Nanobody versus a Vibrio Hpt domain-containing protein: a greasy patch beside a cluster of acids

The target here is an Hpt domain-containing protein from a Vibrio species, and the binder is a nanobody (VHH). Hpt domains are best known for relaying phosphoryl groups in bacterial signalling. Nothing below was measured at the bench: the structures and the effects on binding are all computed predictions.

The chemical problem is a mixed surface. The target offers a nonpolar patch built from I22, F29, V32, L33, L79 and L80, which suits greasy side chains. Close by sit the acids D24, D26 and E28, which suit positive charge or hydrogen bonds, and the site also includes Q36 and Y40. A binder has to cover the grease and still give the acids suitable partners.

Target sequence: MWFMKQYSVDTNLHLKIFWDSICDGDEEFSLVLFHQFRSYRIEQMTLLNEILSDSASSSHAKSQQAQRIIHQLAGSCNLLGFFDAGQVLQALELTIEERKVEVDTPLLYVVKDTIDSVHSTLCDFLRGKGLI
Starting nanobody: QVQLVESGGALVQPGGSLRLSCAASGFTVSSAIMRWYRQAPGKEREWVAGMAPGNGGTSYEDSVKGRFTISRDDARNTVYLQMNSLKPEDTAVYYCNVIISDQYWGQGTQVTVSS

Folding the sequences together gives this model.
Amino acid sequence: MWFMKQYSVDTNLHLKIFWDSICDGDEEFSLVLFHQFRSYRIEQMTLLNEILSDSASSSHAKSQQAQRIIHQLAGSCNLLGFFDAGQVLQALELTIEERKVEVDTPLLYVVKDTIDSVHSTLCDFLRGKGLI
Amino acid sequence: QVQLVESGGALVQPGGSLRLSCAASGFTVSSAIMRWYRQAPGKEREWVAGMAPGNGGTSYEDSVKGRFTISRDDARNTVYLQMNSLKPEDTAVYYCNVIISDQYWGQGTQVTVSS
Repeated sequence: MWFMKQYSVDTNLHLKIFWDSICDGDEEFSLVLFHQFRSYRIEQMTLLNEILSDSASSSHAKSQQAQRIIHQLAGSCNLLGFFDAGQVLQALELTIEERKVEVDTPLLYVVKDTIDSVHSTLCDFLRGKGLI
Repeated sequence: QVQLVESGGALVQPGGSLRLSCAASGFTVSSAIMRWYRQAPGKEREWVAGMAPGNGGTSYEDSVKGRFTISRDDARNTVYLQMNSLKPEDTAVYYCNVIISDQYWGQGTQVTVSS
């Protein structure tokens, strides 16, 4: 007999893609991919903060470096099935490329909030499965 | 254009070893999720092994753990599946698979394990 929720009702298309298509339901592989993303996002945000703090590089050089990192983060989100997050980051890198927005603290907050949202969603999902 | 070409499938005796290769083009294997699948006659395709991008963390289906190893040669843009202690139940067509934004599959390579 079905009781109150035995598991979180998963209506999130991104989690279904991550678990069913990318991990093929493998618990160990889901952890491998989760830890890789966790480490990678921390590393890339550290680089972005260093770019913002760099007083020696030109605004153009900083924008090029930031765009490259944001492009890679967008790819990482897409790779795990989080296409909405990937689209946010891709829109941001296009804005930088058109040179209308300099690399600044508000821009970095958008990046951080986006990738931390993906990480938090994965954490909640895997915690719900008892894997972390 | 994304392409995956599997090779190395052969007839081997039980207990034998075989290394499969997956030559990739149109993308960089270290930037993608690389996977091996197999399909035995009359069965559904099943996941065998996966490799994460970057540092290449790996995971395996329970029945092949300790016997199979997925690896990568970034200079040759090639992924391998080393299969040791082969059993008749490992008989299948083995497929390489990649996730970049969509999934892509190779043509497969036949592995037969029989006495």

Residues are numbered sequentially along each chain as shown, not by an antibody scheme.

In the starting model, the binder's I33 (CDR1) packed against target F29, L33 and L79, while its I99 (CDR3) covered I22. Binder R35 (CDR1) hydrogen-bonded to the backbone of S21 and I22. From the framework, Y37 hydrogen-bonded to D24, W47 lay against D24, D26 and F29, and K65 formed a salt bridge with E28. In CDR2, P53 packed on Q36 and L79, and S59 hydrogen-bonded to D26, E28 and the backbone of F29. Each step below made one swap in the best design so far.

1. The first swap was S59E, in CDR2. It is predicted to be strongly deleterious, so the starting design stayed the best. S59 had hydrogen-bonded to the target's D26 and E28 and to the backbone of F29, while also packing on E28 and F29. With E59, the model no longer placed the binder with confidence. A likely reason is charge: glutamate brings a negative group to a spot already lined with two acids.

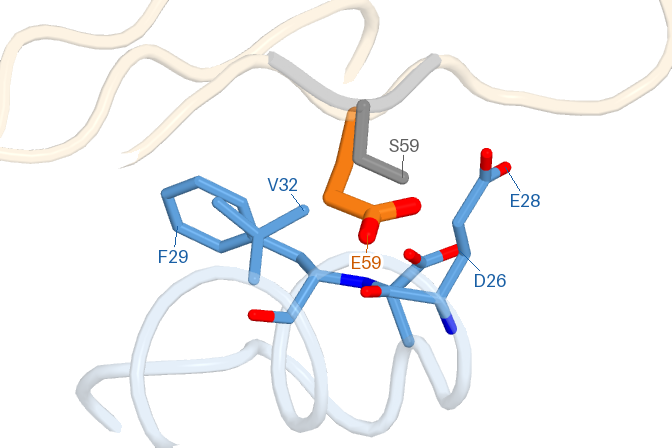
Close-up of S59E laid onto the earlier design's pose, with the old side chain gray, the new one orange and target residues D26, E28, F29 and V32 blue. These views use one predicted model apiece and draw its polar contacts as dashes; some don't hold up in repeat predictions, and the text doesn't count them.

2. Next came G50E, at the start of CDR2. It ranked far lower than the best design so far and was not kept. G50 has no side chain and made only slight contact with the target's F29. Once glutamate was there, the predicted binding pose became unreliable. The probable problem is a much larger, charged group arriving beside a nonpolar residue.

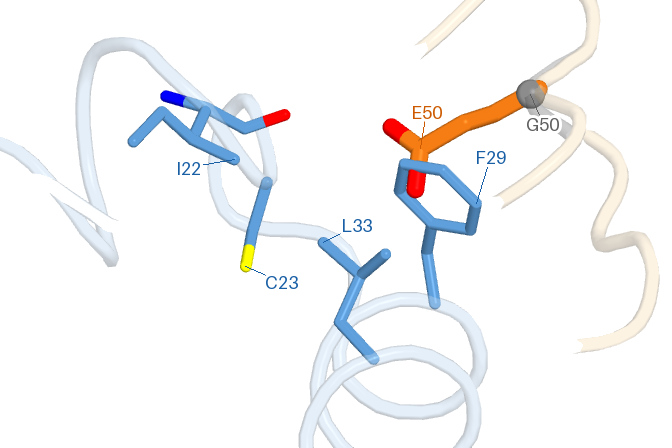
Close-up of G50E laid onto the earlier design's pose, with target residues I22, C23, F29 and L33.

3. P53L changed the CDR2 proline that packed on target Q36 and L79. This swap is predicted to diminish binding severely, and the best design so far was unchanged. No trustworthy placement came out for L53. Leucine is also nonpolar, so lost greasiness is a poor explanation; the difference in shape between a rigid proline ring and a longer, flexible side chain is a better guess.

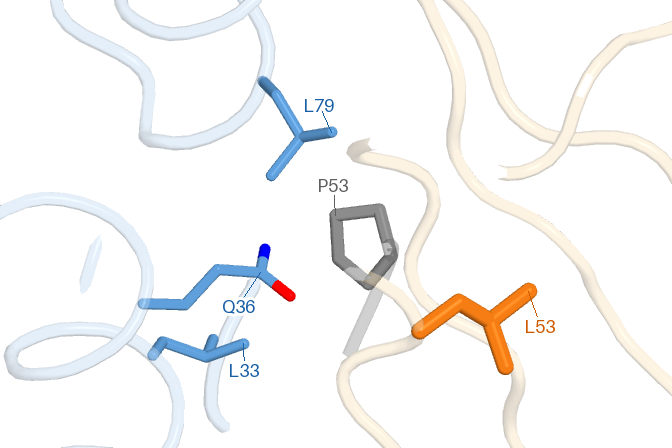
Close-up of P53L, with target residues L33, Q36 and L79.

4. S101E put a negative charge near the end of CDR3. It is predicted to be about neutral, and the best design so far carried on without it. S101 had only grazed the target's F83, and E101 did little more, lightly touching N78 and F83. A residue with so little contact on either side of the swap probably has little influence on binding.

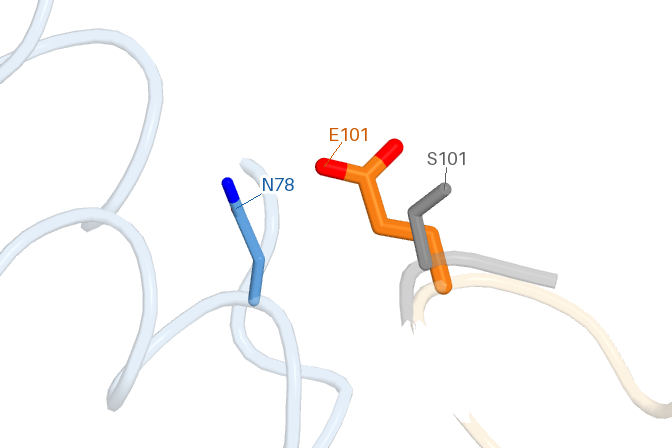
Close-up of S101E, with target residue N78.

5. R35Q replaced the CDR1 arginine whose side chain hydrogen-bonded to the backbone of target S21 and I22. It ranked far worse and was dropped. Glutamine can still hydrogen-bond, yet the model lost its confident pose. What glutamine lacks is the positive charge, which may well matter this close to the acidic D24.

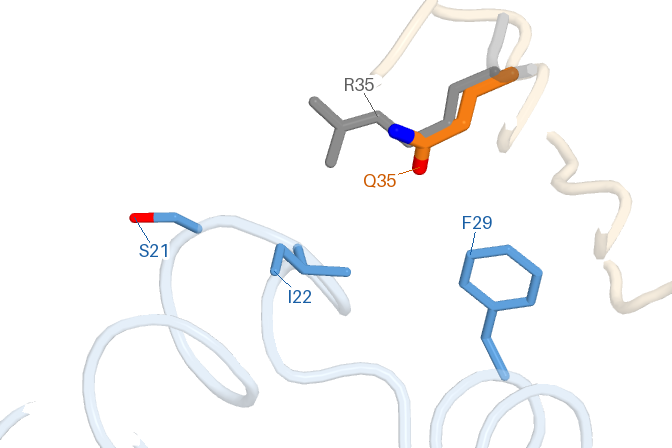
Close-up of R35Q, with target residues S21, I22 and F29.

6. I100Y exchanged an isoleucine in CDR3 for a tyrosine. It is predicted to boost binding by a large margin, and it became the best design so far. The contacts don't say why: I100 brushed only lightly against the target's L79, and Y100 did the same. Tyrosine is larger, aromatic and carries a hydroxyl, but nothing in the modelled interface shows which of these features, if any, was responsible.

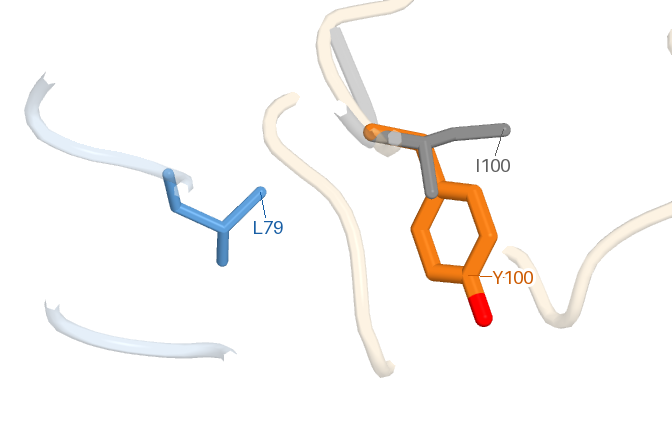
Close-up of I100Y, with target residue L79.

7. R35K, made in the Y100 design, returned to position 35 with the other long, positively charged side chain. It ranks better, and was carried forward as the best design so far. R35 had hydrogen-bonded to the backbone of target S21 and I22 and packed on F29. K35 kept both hydrogen bonds, gave up the F29 contact, touched I22 and formed a salt bridge with D24. That new pairing of opposite charges is the likeliest source of the gain.

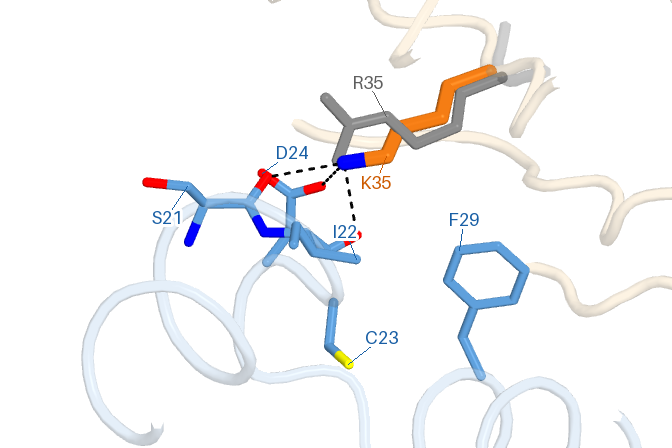
Close-up of R35K, with target residues S21, I22, C23, D24 and F29.

8. K35Y then put an aromatic ring at the same CDR1 position. The swap is predicted to be highly deleterious, and K35 was retained. The lysine had been hydrogen-bonded to the backbone of S21 and I22, in contact with I22 and paired with D24; with Y35 the model offered no dependable pose. Tyrosine has a polar hydroxyl but no positive charge to set against D24, which probably accounts for much of the loss.

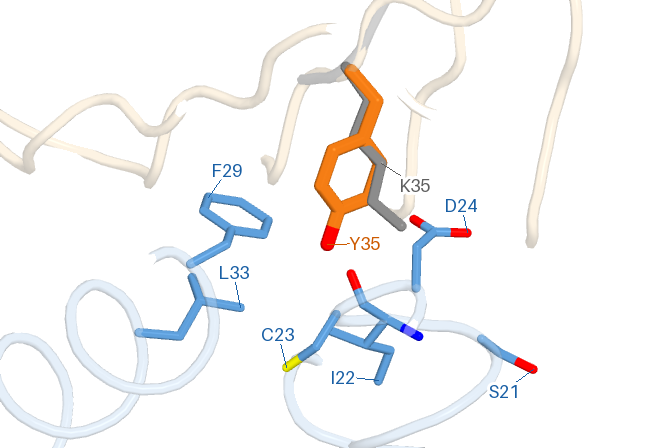
Close-up of K35Y laid onto the earlier design's pose, with target residues S21, I22, C23, D24, F29 and L33.

9. S59I tested a greasy side chain at the CDR2 position seen in step 1. It ranked much lower than the best design so far and went no further. S59 was again hydrogen-bonded to D26, E28 and the backbone of F29, and again the replacement left the binder without a confident placement. Isoleucine's side chain cannot hydrogen-bond, so it would leave those polar partners unanswered, a plausible cause of the drop.

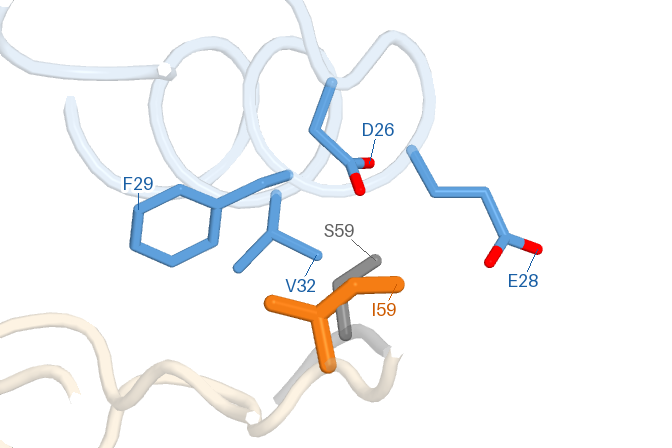
Close-up of S59I, with target residues D26, E28, F29 and V32.

10. G56L added a large nonpolar side chain to the CDR2 loop. It is predicted to diminish binding, though less drastically than the swaps that cost the model its pose, and the best design so far stood. G56 had lightly touched V32 and Q36 of the target. L56 held no lasting contact with the target at all, so the added grease probably had nothing to cover.

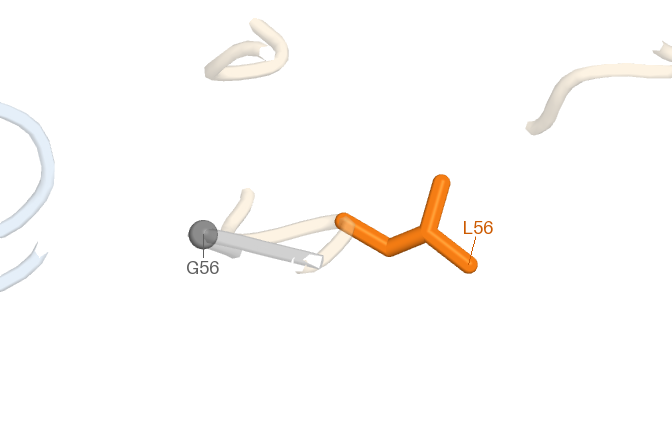
Close-up of G56L, with the old binder laid onto the new pose and no target residue close enough to be drawn.

11. K35N placed a short, uncharged polar side chain at position 35. It ranks far worse, and K35 stayed. The lysine's hydrogen bonds to the backbone of S21 and I22, its contact with I22 and its salt bridge with D24 had no confidently modelled replacement. Asparagine is both shorter and neutral, so it could not be expected to reproduce the charge pairing with D24.

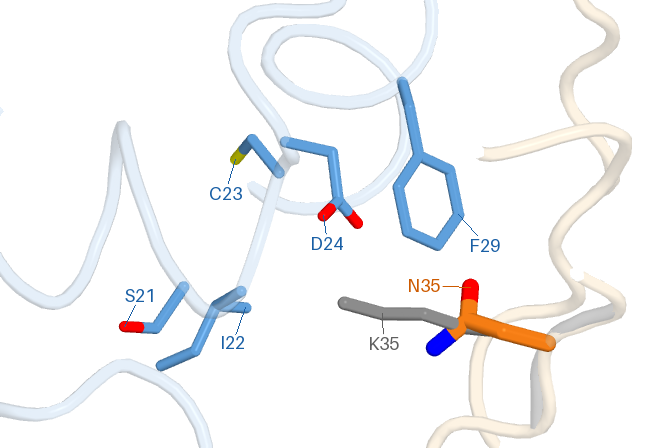
Close-up of K35N laid onto the earlier design's pose, with target residues S21, I22, C23, D24 and F29.

12. G54V gave the CDR2 loop a modest nonpolar side chain. This one is predicted to be beneficial, and it became the best design so far. G54 had made no lasting contact with the target, whereas V54 packed on Y40. Nearby, P53 now packed on L79 and N55 on Q36. The simplest reading is that valine gave the loop a nonpolar surface to rest against the tyrosine.

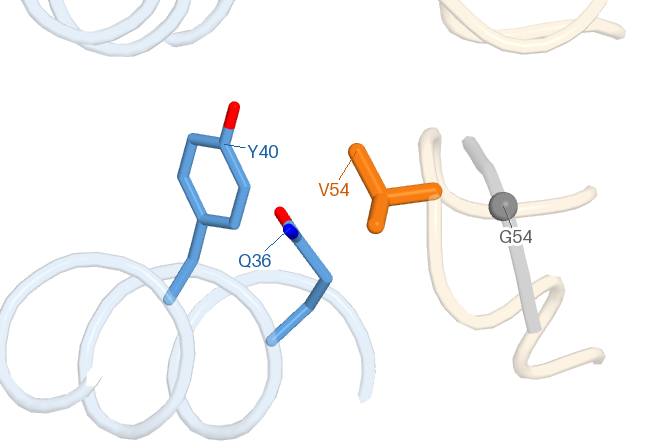
Close-up of G54V, with target residues Q36 and Y40.

13. S31T added a single methyl group in CDR1. The effect is predicted to be roughly nil, so S31 was kept. Both the serine and the threonine touched the target's L79 only faintly. So small a change, at a residue with so little contact, would not be expected to shift much.

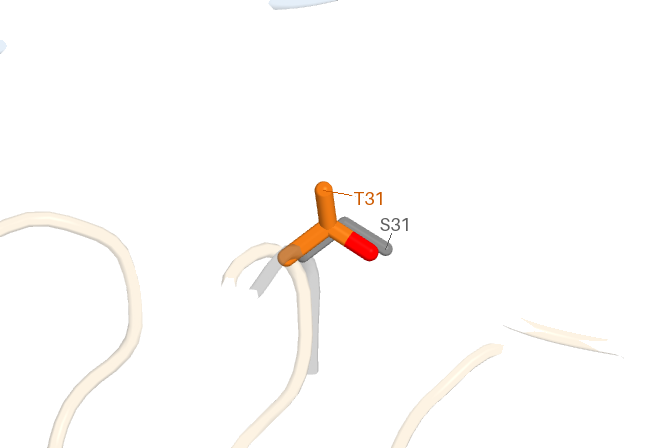
Close-up of S31T, with no target residue close enough to be drawn.

14. N55K brought a positive charge to the CDR2 loop, next to V54. It ranked lower than the best design so far and was set aside. N55 had packed on Q36; K55 instead formed a salt bridge with the target's E43. In the same model, V54 lost its contact with Y40. The new charge pair apparently did not make up for the packing that went missing.

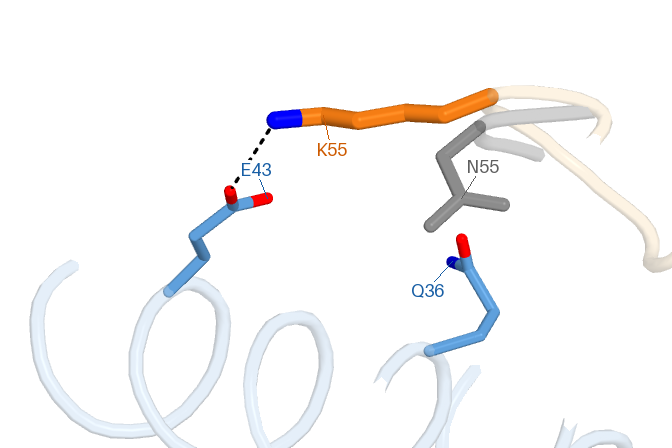
Close-up of N55K, with target residues Q36 and E43.

15. N55D tried an acidic side chain in place of that asparagine. It is predicted to be about neutral, and N55 remained in the best design so far. D55 packed on Q36 just as N55 had. The two side chains are nearly the same size, which probably explains why the contact survived.

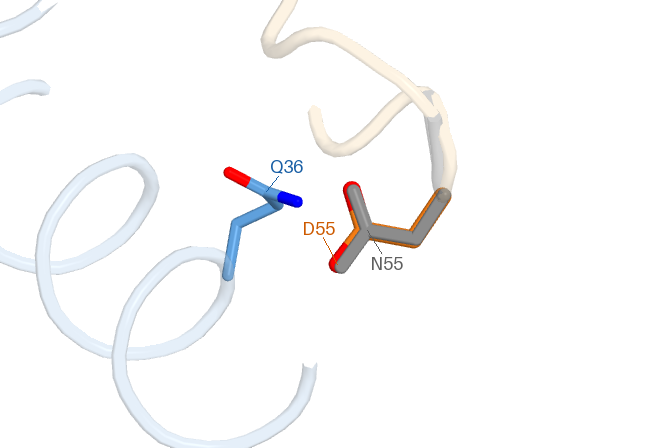
Close-up of N55D, with target residue Q36.

16. P53V put a branched nonpolar residue in place of the CDR2 proline. Predicted binding fell sharply, and P53 was kept. The proline had packed on Q36 and L79. V53 made a hydrogen bond to Q36 through its own backbone, but the neighbouring contacts of A52 and N55 with Q36, and of V54 with Y40, all disappeared. As with leucine in step 3, nonpolar character alone was not enough, which again suggests that proline's rigid shape matters to this loop.

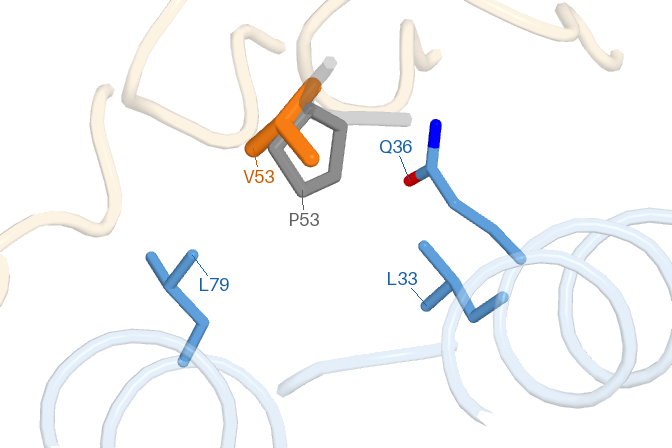
Close-up of P53V, with target residues L33, Q36 and L79.

17. S31G removed the side chain at CDR1 position 31. It ranked about level with the best design so far, which was left as it was. G31 touched L79 as faintly as S31 had. Losing a side chain that was doing so little would plausibly cost little.

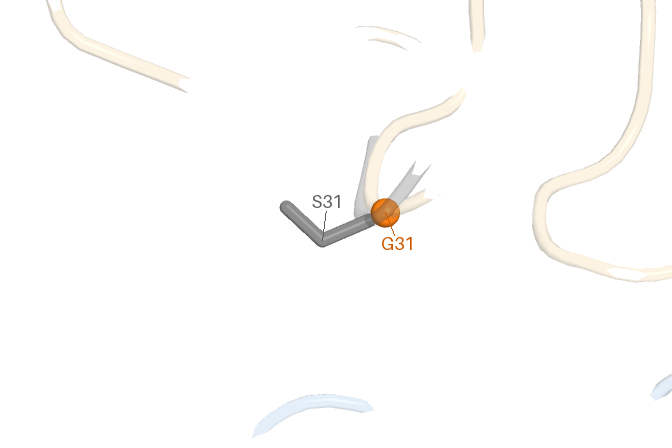
Close-up of S31G, with no target residue close enough to be drawn.

The overall best is therefore the starting nanobody with I100Y, R35K and G54V, and it is predicted to bind far better than the start.

Final nanobody: QVQLVESGGALVQPGGSLRLSCAASGFTVSSAIMKWYRQAPGKEREWVAGMAPVNGGTSYEDSVKGRFTISRDDARNTVYLQMNSLKPEDTAVYYCNVIYSDQYWGQGTQVTVSS

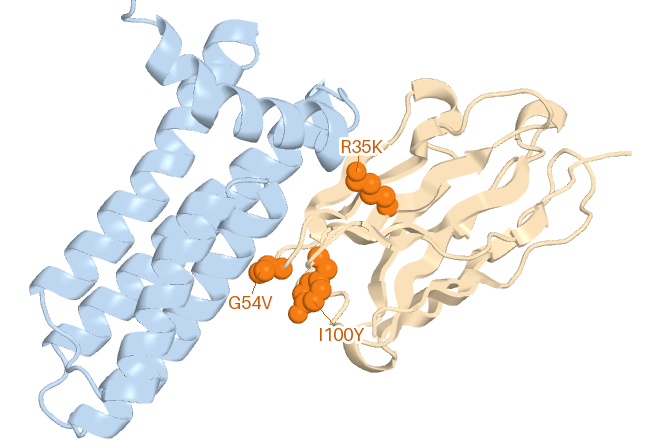
The whole final complex, with the target pale blue, the binder pale orange and the side chains that differ from the start shown as orange spheres.

So what does this target want from a binder? Position 35 is the clearest lesson. The predictions favor a long, positively charged side chain there, lysine over arginine, reaching the backbone of S21 and I22 with D24 close by. Glutamine, asparagine and tyrosine all fared badly.

Position 59 favors a small side chain that can hydrogen-bond near D26, E28 and F29. Both an added negative charge and a purely greasy replacement were predicted to be costly. At position 50, the predictions favor glycine over glutamate; no other residue was tried.

In the CDR2 loop, the predictions favor proline at 53, since neither leucine nor valine could stand in for it, and valine at 54 to meet Y40. Position 55 tolerates asparagine or aspartate against Q36, but lysine looks unfavorable. At 56, glycine is favored over leucine, the one large nonpolar residue tried.

Tyrosine at 100 is strongly favored over isoleucine, though the contacts leave the reason open. Positions 31 and 101 appear forgiving of the swaps tried.

The other main contacts were never varied, so their importance is inferred from the model alone: I33 on the F29, L33 and L79 patch, I99 on I22, Y37 and W47 around D24, and K65 paired with E28. They fit the same pattern: nonpolar side chains over the grease, and positive charge or hydrogen bonds facing the acids.